# Design review: a minibinder for a Thermococcus DUF835 domain-containing protein

Target sequence: MALVLRRKTSNQGPVVDYRELDRLLAQGGYKKLLITRQPIINSAPSDVVPIWVSKAEHPKAVKPTDLHILESIIWRELQNGTKSVILDALEYLMIENGVERALRFVGKLRDMAILTGATFYVTVSEGIDEKTRAMLRRIVE

Starting binder sequence: QTDKELAKEFLEAFKDPKAFKKFAKDFKKRYKGYKGFESQLSYLRFLAKSDDDDLDVDYISFPLKSFFEENQ

This is the structural model for those sequences.
């Protein structure tokens, strides 16, 4: 009996519209890591660990240019039972680091998730041009 | 600091597979049994295989500092 490989549909990949964020966060039963511009440190659901990306001088803020800090935190959380990584700050990271460096960072996060068996999502808006969106899909899909 | 010294050892070794194998063996000898040992070693292996030209002492010492603080 031969295995039939199913064709992946275009809306099942890790690149998701920003409006899907609430749906992703509402999925219960597993710990999620959310990299976000929003300072939701005190208001995050109990199964969501937020990482706030901001230039604000605050103990909980990670500067958008400190990609090595983000990477270290994400790896540690993946080793501590996190089952999903959701990057909701890509466009901000692109502005602050440049597109190429931000996309390399995304590729690292995807690789970390694969190595640990976690799911990876990155949110995008209509503000990302088609060339950049195509490059992003090639990195993460 | 121990984290910075270890980060320098990593940076001297990570591009040469033979040198990194020695680094990993020595790391295991020194820190096996520490909380988070497997996670930290696997992260160093991940970084050693990356194409990231931006690895420097601060990059490597940050996770090592956390590792040592966890075992105080």
């Amino acid at each position: 009996m031969a295995l039939v490989l199913r064709r992946k549909t275009s809306n099942q990949g890790p690149v998701v519209d920003y409006r899907e964020l609430d749906r992703l966060l509402a999925q219960g039963g597993y710990k999620k890591l959310l990299i976000t511009r929003q300072p939701i440190i005190n208001s995050a659901p109990s199964d969501v660990v937020p990482i706030w990306v901001s230039k604000a001088e605050h103990p909980k803020a990670v500067k958008p240019t400190d990609l090595h800090i983000l990477e270290s935190i994400i790896w540690r959380e993946l080793q501590n039972g996190t089952k999903s990584v959701i990057l909701d700050a890509l466009e901000y990271l692109m502005i602050e680091n440049g597109v190429e460096r931000a996309l390399r960072f995304v590729g690292k996060l995807r690789d970390m998730a694969i190595l640990t068996g976690a799911t990876f999502y990155v949110t995008v808006s209509e503000g990302i041009d088609e060339k950049t969106r195509a490059m992003l899909r090639r990195i993460v899909e | 600091q121990t984290d910075k010294e270890l980060a320098k050892e990593f940076l001297e070794a990570f591009k040469d597979p033979k040198a990194f194998k020695k680094f990993a063996k020595d790391f295991k000898k020194r820190y096996k049994g520490y909380k988070g040992f497997e996670s930290q070693l696997s992260y160093l292996r991940f970084l050693a295989k990356s194409d990231d030209d931006d690895l420097d002492v601060d990059y490597i010492s940050f996770p090592l500092k956390s590792f040592f603080e966890e075992n105080q």

All structures and outcomes here were predicted by computation, and none was measured experimentally.

## Candidate 1: D54Y

D54Y, in a binder loop, was predicted to disfavor binding relative to the baseline, at this point the starting design. Asp54 had formed a salt bridge with the target's Arg101, which neutral tyrosine could not replace. The candidate had no reliable pose, so losing that charge pair was only a plausible cause.

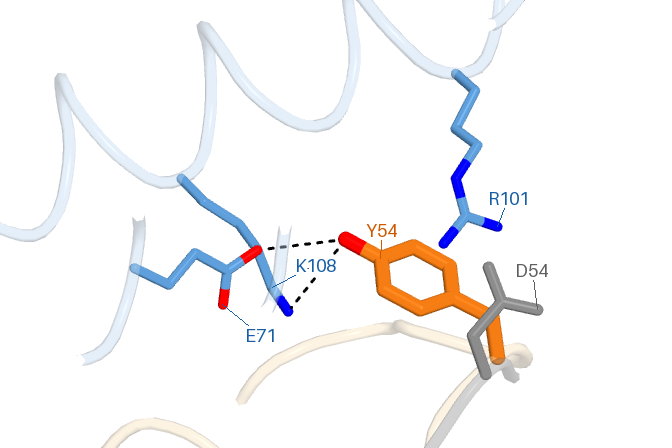
D54Y near the target's Glu71, Arg101 and Lys108, with the old side chain gray, the new one orange and target residues blue. Dashes in these pictures mark polar contacts in a single prediction; the text counts only contacts that most of the models share.

## Candidate 2: Y59R

Y59R was expected to come out behind the baseline. Tyr59, in the binder's fourth helix, had rested against the target's His68 and hydrogen-bonded to Glu71 and Lys108. Arginine kept the His68 contact and added a hydrogen bond there, but gave up the other partners, which may have mattered in this setting.

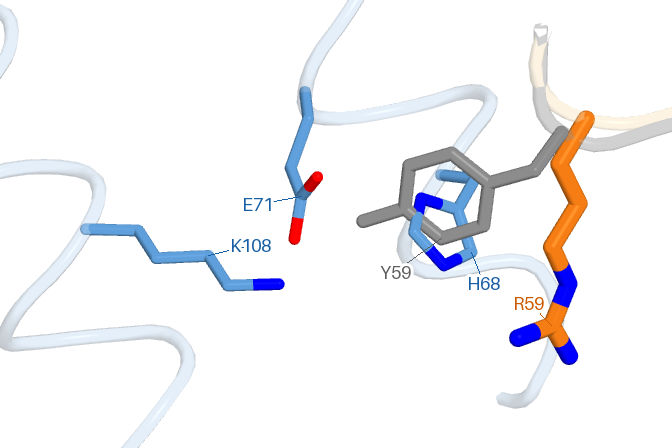
Y59R beside the target's His68, Glu71 and Lys108.

## Candidate 3: S42D/Y43S/P63M

S42D/Y43S/P63M was classed as strongly affinity-reducing in the predictions, with no dependable pose. Tyr43, in the binder's third helix, had covered the target's Glu71, Ser72 and Trp75, while Ser42 grazed Trp75 and Pro63 met Ser72. Shrinking tyrosine to serine probably removed useful packing, although the edits could not be separated.

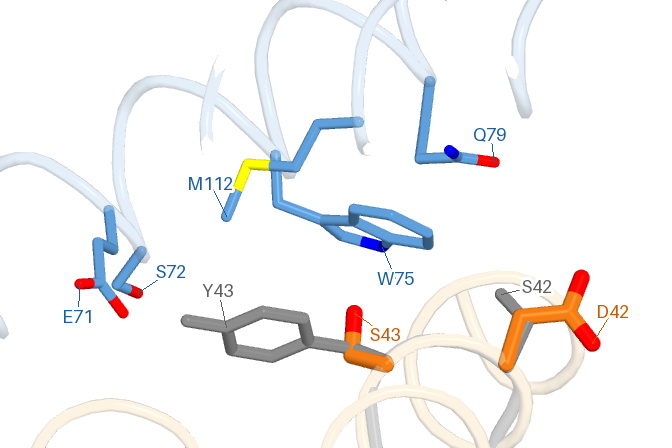
Y43S and S42D overlaid on the baseline pose, near the target's Glu71, Ser72 and Trp75.

## Candidate 4: Y43F/F46Y

The predicted affinity of Y43F/F46Y trailed the baseline's by a wide margin, and the complex could not be modelled convincingly. The edits in effect moved a hydroxyl from binder position 43 to 46. Phe46 had lain against the target's Trp75, Asp111, Met112 and Leu115, a largely nonpolar patch where burying a hydroxyl might be costly.

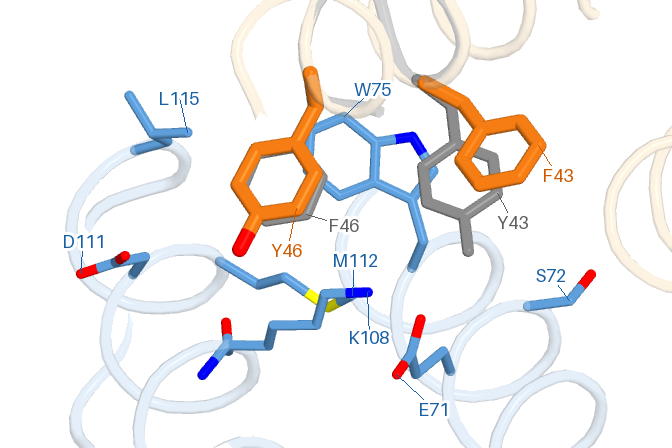
F46Y and Y43F overlaid on the baseline pose, near the target's Trp75, Met112 and Leu115.

## Candidate 5: F62R

With F62R applied, contact with the target was predicted to weaken sharply, and no credible pose emerged. Phe62, in the fourth helix, had leaned on the target's Ile69 and Ser72. A flexible, charged side chain was presumably a poor substitute for a hydrophobic ring against isoleucine.

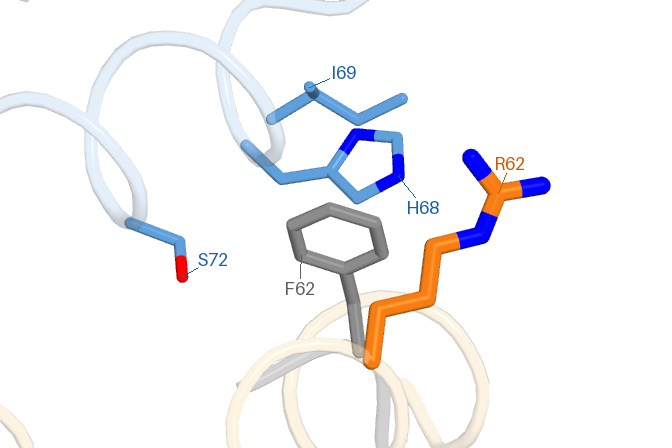
F62R overlaid on the baseline pose, beside the target's His68, Ile69 and Ser72.

## Candidate 6: Y43M/F46I/S50W

Y43M/F46I/S50W, all in the third helix, was predicted to favor binding and became the baseline. Met43 kept the target's Glu71 and Trp75 and exchanged Ser72 for Met112. Ile46 traded Trp75 for Lys108 while retaining Asp111, Met112 and Leu115.

Where Ser50 had only brushed the target's Lys108, Trp50 spread across Arg104, Gly107 and Lys108 and hydrogen-bonded to Asp111. An indole can cover the aliphatic stems of basic residues while donating a hydrogen bond, though no edit could be credited alone. The binder's Lys49 also gained a salt bridge with Asp111.

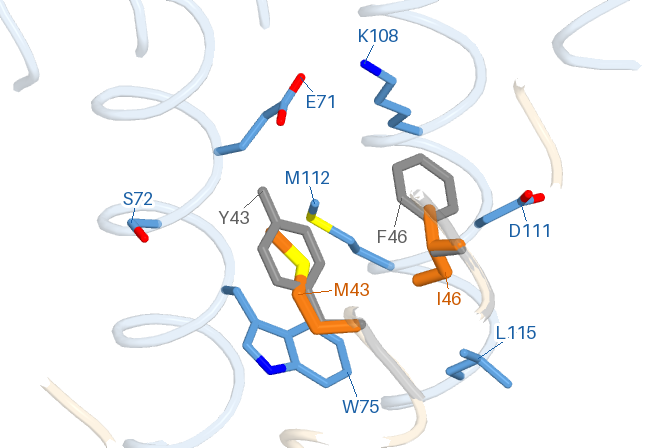
F46I and Y43M, with the old binder overlaid on the new pose, near the target's Trp75, Lys108 and Met112.

## Candidate 7: M43F/W50D

M43F/W50D was expected to finish far behind the baseline. Phe43 retained methionine's partners and added the target's Ser72. Asp50 formed salt bridges with the target's Arg104 and Lys108 but lost tryptophan's Gly107 contact and Asp111 hydrogen bond, and the pose shifted. Charge pairing apparently did not make up for the ring, although both edits could have contributed.

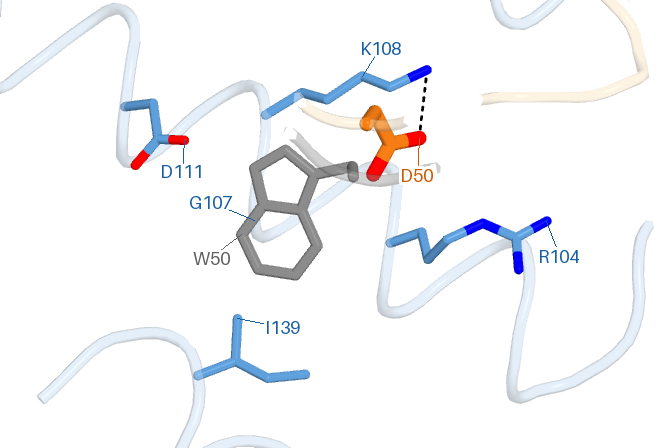
W50D among the target's Arg104, Gly107, Lys108 and Asp111.

## Candidate 8: M43R/D51E

The predictions placed M43R/D51E firmly among affinity-reducing changes, without a trustworthy pose. Arginine put a charge where Met43 had met the target's Trp75 and Met112, a likely liability despite nearby Glu71. The loop residue Asp51 had made a backbone hydrogen bond with the target's Arg104, and the effect of lengthening it remained unresolved.

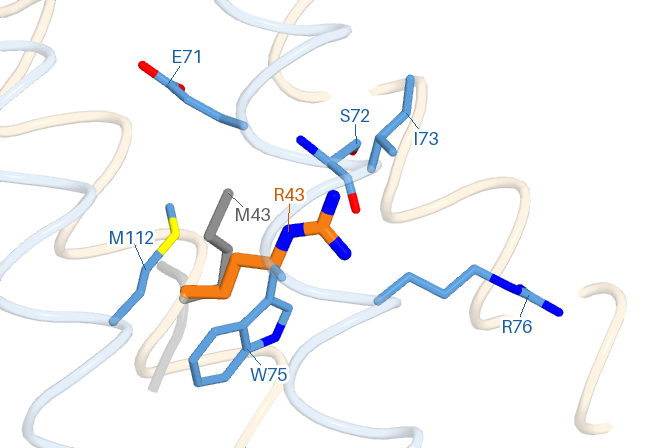
M43R overlaid on the baseline pose, near the target's Glu71, Trp75 and Met112.

## Candidate 9: S39A/P63A/E70T

The computed affinity of S39A/P63A/E70T roughly equalled that of the baseline, which was retained. Ala39, in the third helix, still touched the target's Trp75 but lost serine's backbone hydrogen bond there and its Gln79 contact. Ala63 gave up a marginal contact with the target's Ser72, while Thr70 reached Arg76, where Glu70 had lacked a steady partner. The binder's Asp51 also gained a salt bridge with the target's Lys108, so gains and losses may have cancelled.

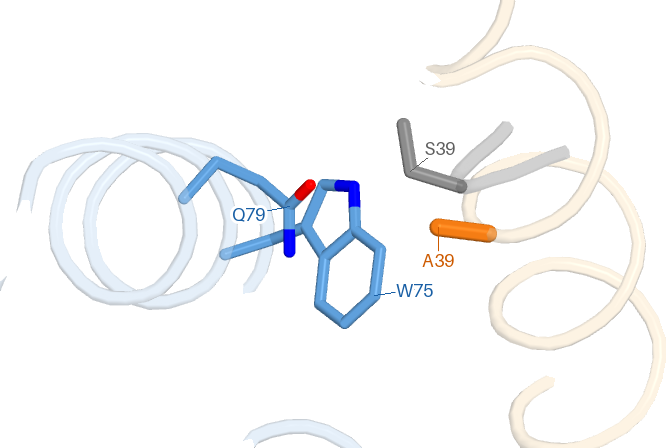
S39A beside the target's Trp75 and Gln79.

## Candidate 10: D51K/Y59I

Applying D51K/Y59I was expected to weaken the interaction greatly, and the binder found no convincing placement. Lys51 brought positive charge toward the target's Arg104, inviting repulsion. Isoleucine could not reproduce Tyr59's hydrogen bonds to the target's Glu71 and Lys108, but the responsible edit was not isolated.

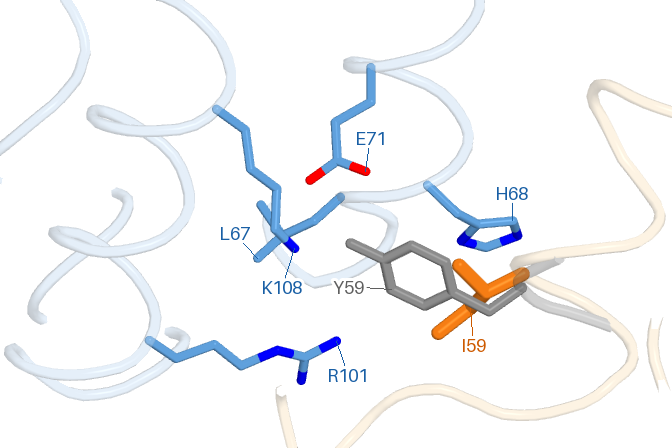
Y59I overlaid on the baseline pose, near the target's His68, Glu71 and Lys108.

## Candidate 11: S39V

S39V was predicted to disfavor binding strongly and left the pose uncertain. Ser39 had sat against the target's Trp75 and Gln79, with a backbone hydrogen bond to Trp75. Because alanine had been tolerated in candidate 9, valine's branched bulk seemed a likelier problem than the missing hydroxyl.

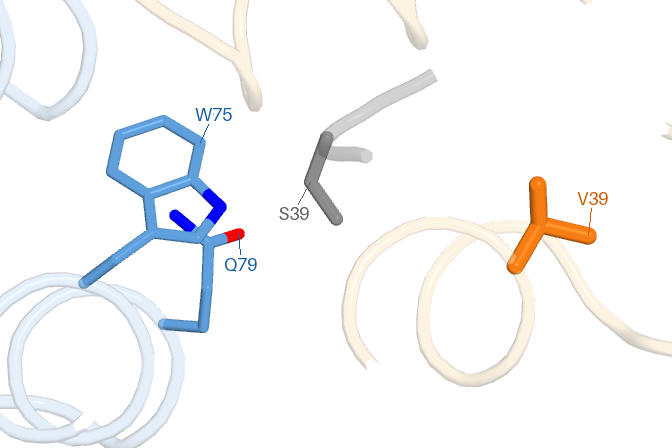
S39V overlaid on the baseline pose, beside the target's Trp75 and Gln79.

## Candidate 12: I46V/K49I

I46V/K49I was expected to fall well behind the baseline and produced no reliable complex. Valine shortened the side chain that had met the target's Lys108, Asp111, Met112 and Leu115, while isoleucine removed Lys49's charge pairing with Asp111. Either loss could have loosened the third helix's hold.

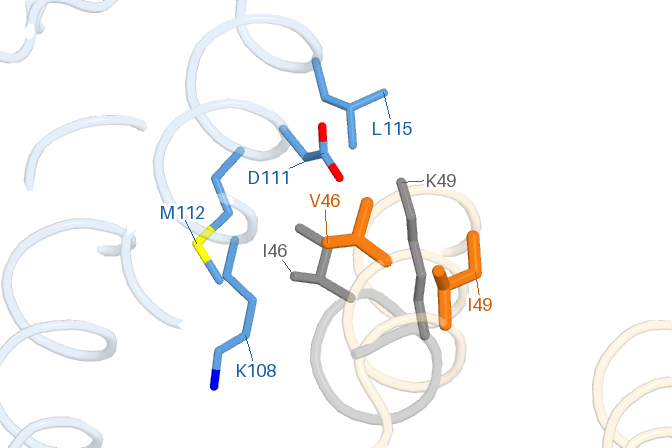
I46V and K49I near the target's Lys108, Asp111, Met112 and Leu115.

## Candidate 13: S39N/M43W/W50Y

S39N/M43W/W50Y was computed to be heavily affinity-reducing, with its pose unresolved. Binder positions 39 and 43 both grew beside the target's Trp75, possibly crowding it. Tyrosine also offered a smaller ring than Trp50 had laid over the target's Arg104, Gly107 and Lys108. Their separate effects were unknown.

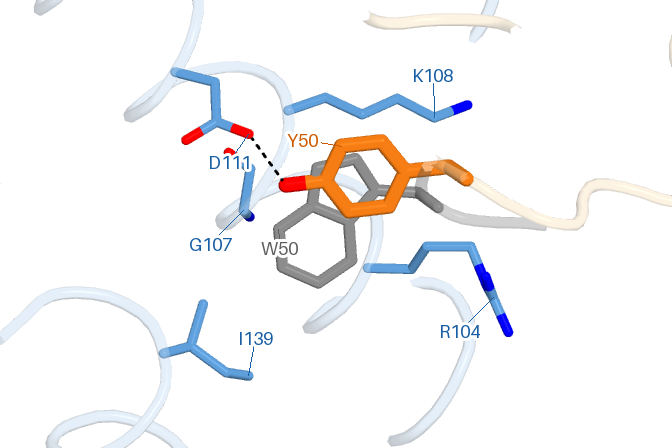
W50Y among the target's Arg104, Gly107, Lys108 and Asp111.

## Candidate 14: Y59R

The predicted affinity with Y59R far exceeded the baseline's, and the edit was carried forward. Arg59 stayed against the target's His68 but dropped tyrosine's packing with Glu71 and hydrogen bonds to Glu71 and Lys108. These contacts did not explain the gain. Since the same edit had done worse in candidate 2, its value evidently depended on Y43M/F46I/S50W being present.

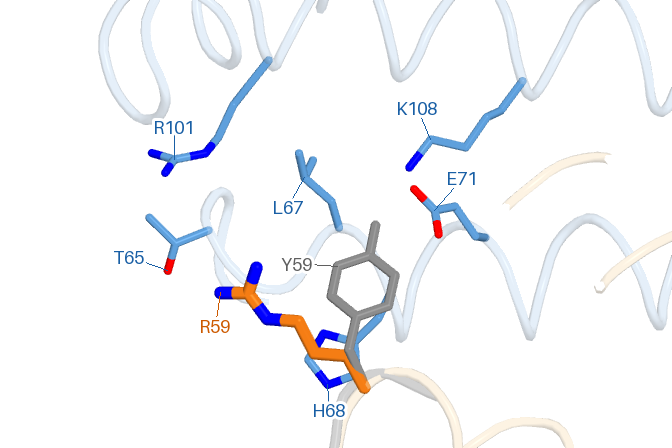
Y59R near the target's His68, Glu71, Arg101 and Lys108.

## Candidate 15: I46L/D54E/R59G

Under I46L/D54E/R59G, binding was predicted to weaken severely, and no pose was dependable. Leucine changed the branching against the target's Met112 and Leu115, and glutamate lengthened a side chain paired with its Arg101 and Arg104. Glycine removed the side chain touching the target's His68 and might have destabilized the fourth helix. None could be blamed individually.

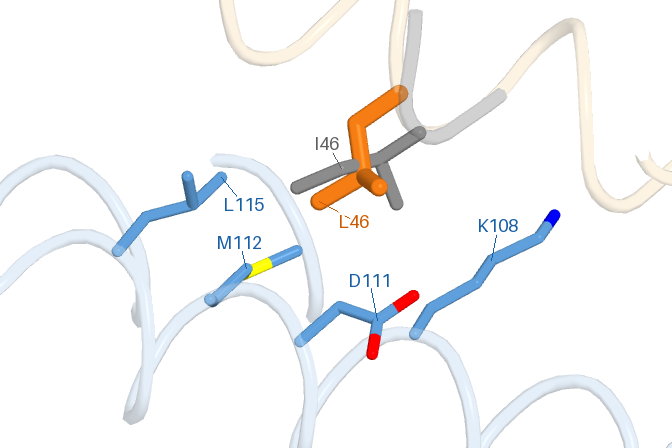
I46L beside the target's Lys108, Asp111, Met112 and Leu115.

## Candidate 16: I46K

I46K was predicted to work strongly against binding, with no credible docking. Lysine might have paired with the target's Asp111, but it also put charge close to Lys108 and into the Met112 and Leu115 patch that isoleucine had covered. The site appeared to need a nonpolar occupant.

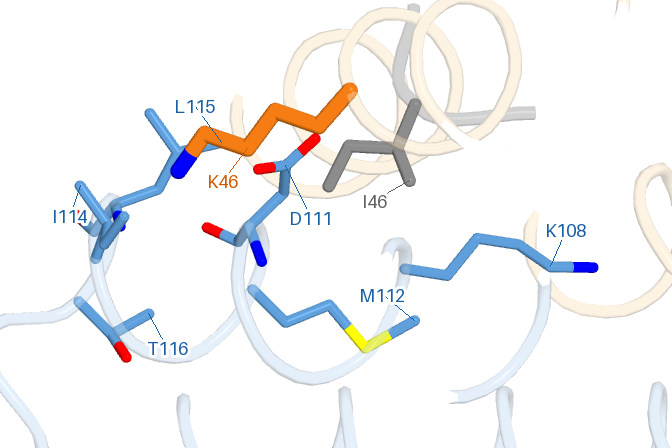
I46K overlaid on the baseline pose, near the target's Lys108, Asp111, Met112 and Leu115.

## Candidate 17: M43F/D54Y

M43F/D54Y was expected to come out ahead of the baseline and replaced it. Phe43 kept methionine's contacts with the target's Glu71, Trp75 and Met112. Tyr54 surrendered aspartate's salt bridges with the target's Arg101 and Arg104, but lay against Leu67 and Arg101 and hydrogen-bonded to His68 and the backbone of Thr65, Leu67 and His68.

The binder's Asp53 gained a salt bridge with Arg101, perhaps covering the role left unfilled in candidate 1. Both edits had appeared in poorer candidates, and neither was tried alone on this baseline.

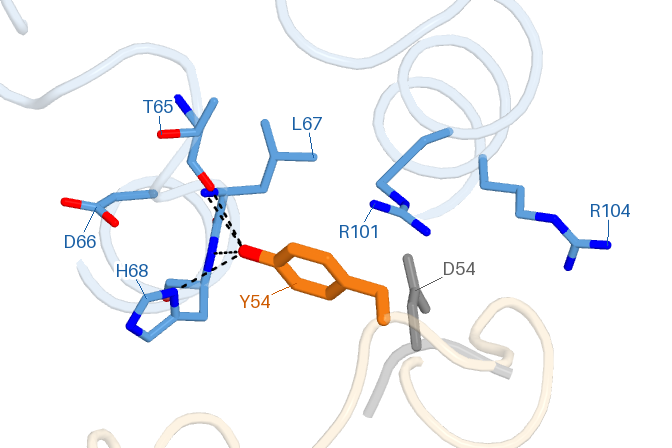
D54Y among the target's Thr65, Leu67, His68 and Arg101.

## Candidate 18: I46W

I46W was classed by prediction as sharply affinity-reducing and yielded no reliable pose. Ile46 had fitted among the target's Lys108, Asp111, Met112 and Leu115. Phenylalanine had occupied this position at the start, so tryptophan's greater size, rather than aromaticity itself, was the likely obstacle.

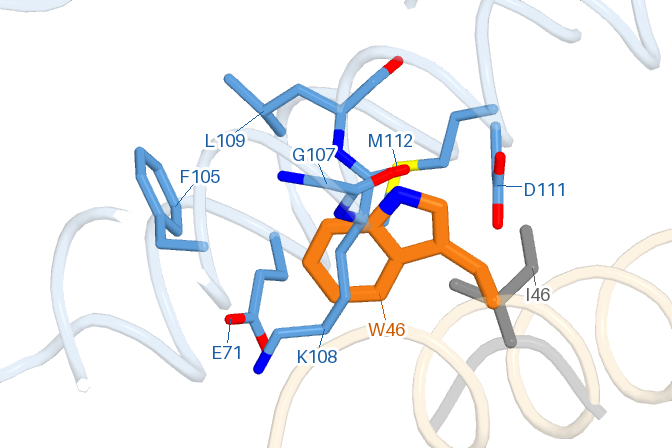
I46W overlaid on the baseline pose, near the target's Lys108, Asp111 and Met112.

## The final design and what the target wants

Candidate 17 was the best design, carrying Y43F/F46I/S50W/D54Y/Y59R relative to the start. It was predicted to bind far better than the starting design, through a confidently modelled interface.

Final binder sequence: QTDKELAKEFLEAFKDPKAFKKFAKDFKKRYKGYKGFESQLSFLRILAKWDDDYLDVDRISFPLKSFFEENQ

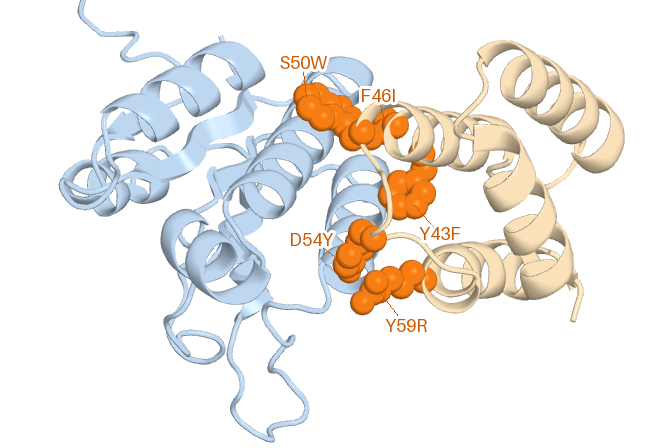
The final complex, with the target pale blue, the binder pale orange and side chains that differ from the start as orange spheres.

The predictions favored a hydrophobic face on the binder's third helix: phenylalanine or methionine at 43 against the target's Trp75 and Met112, isoleucine at 46 against Met112 and Leu115, and tryptophan at 50 across Arg104, Gly107 and Lys108. Position 39 suited a small residue beside the target's Trp75, and Lys49 paired with its Asp111.

In the binder's loop, the favored design set Asp51, Asp52 and Asp53 against the target's Lys108, Arg104 and Arg101, respectively, with Tyr54 reaching Thr65, Leu67 and His68. In the fourth helix, it placed Arg59 against the target's His68 and hydrophobic Phe62 against Ile69.

The clearest changes to avoid were valine at binder position 39, lysine or tryptophan at 46, and arginine at 62. Replacing Trp50 or making 43 strongly polar also looked unfavorable, though only in combined edits. Arg59 and Tyr54 were favored only after the third helix had been remodelled, so an edit rejected on one baseline could merit another try on a later one.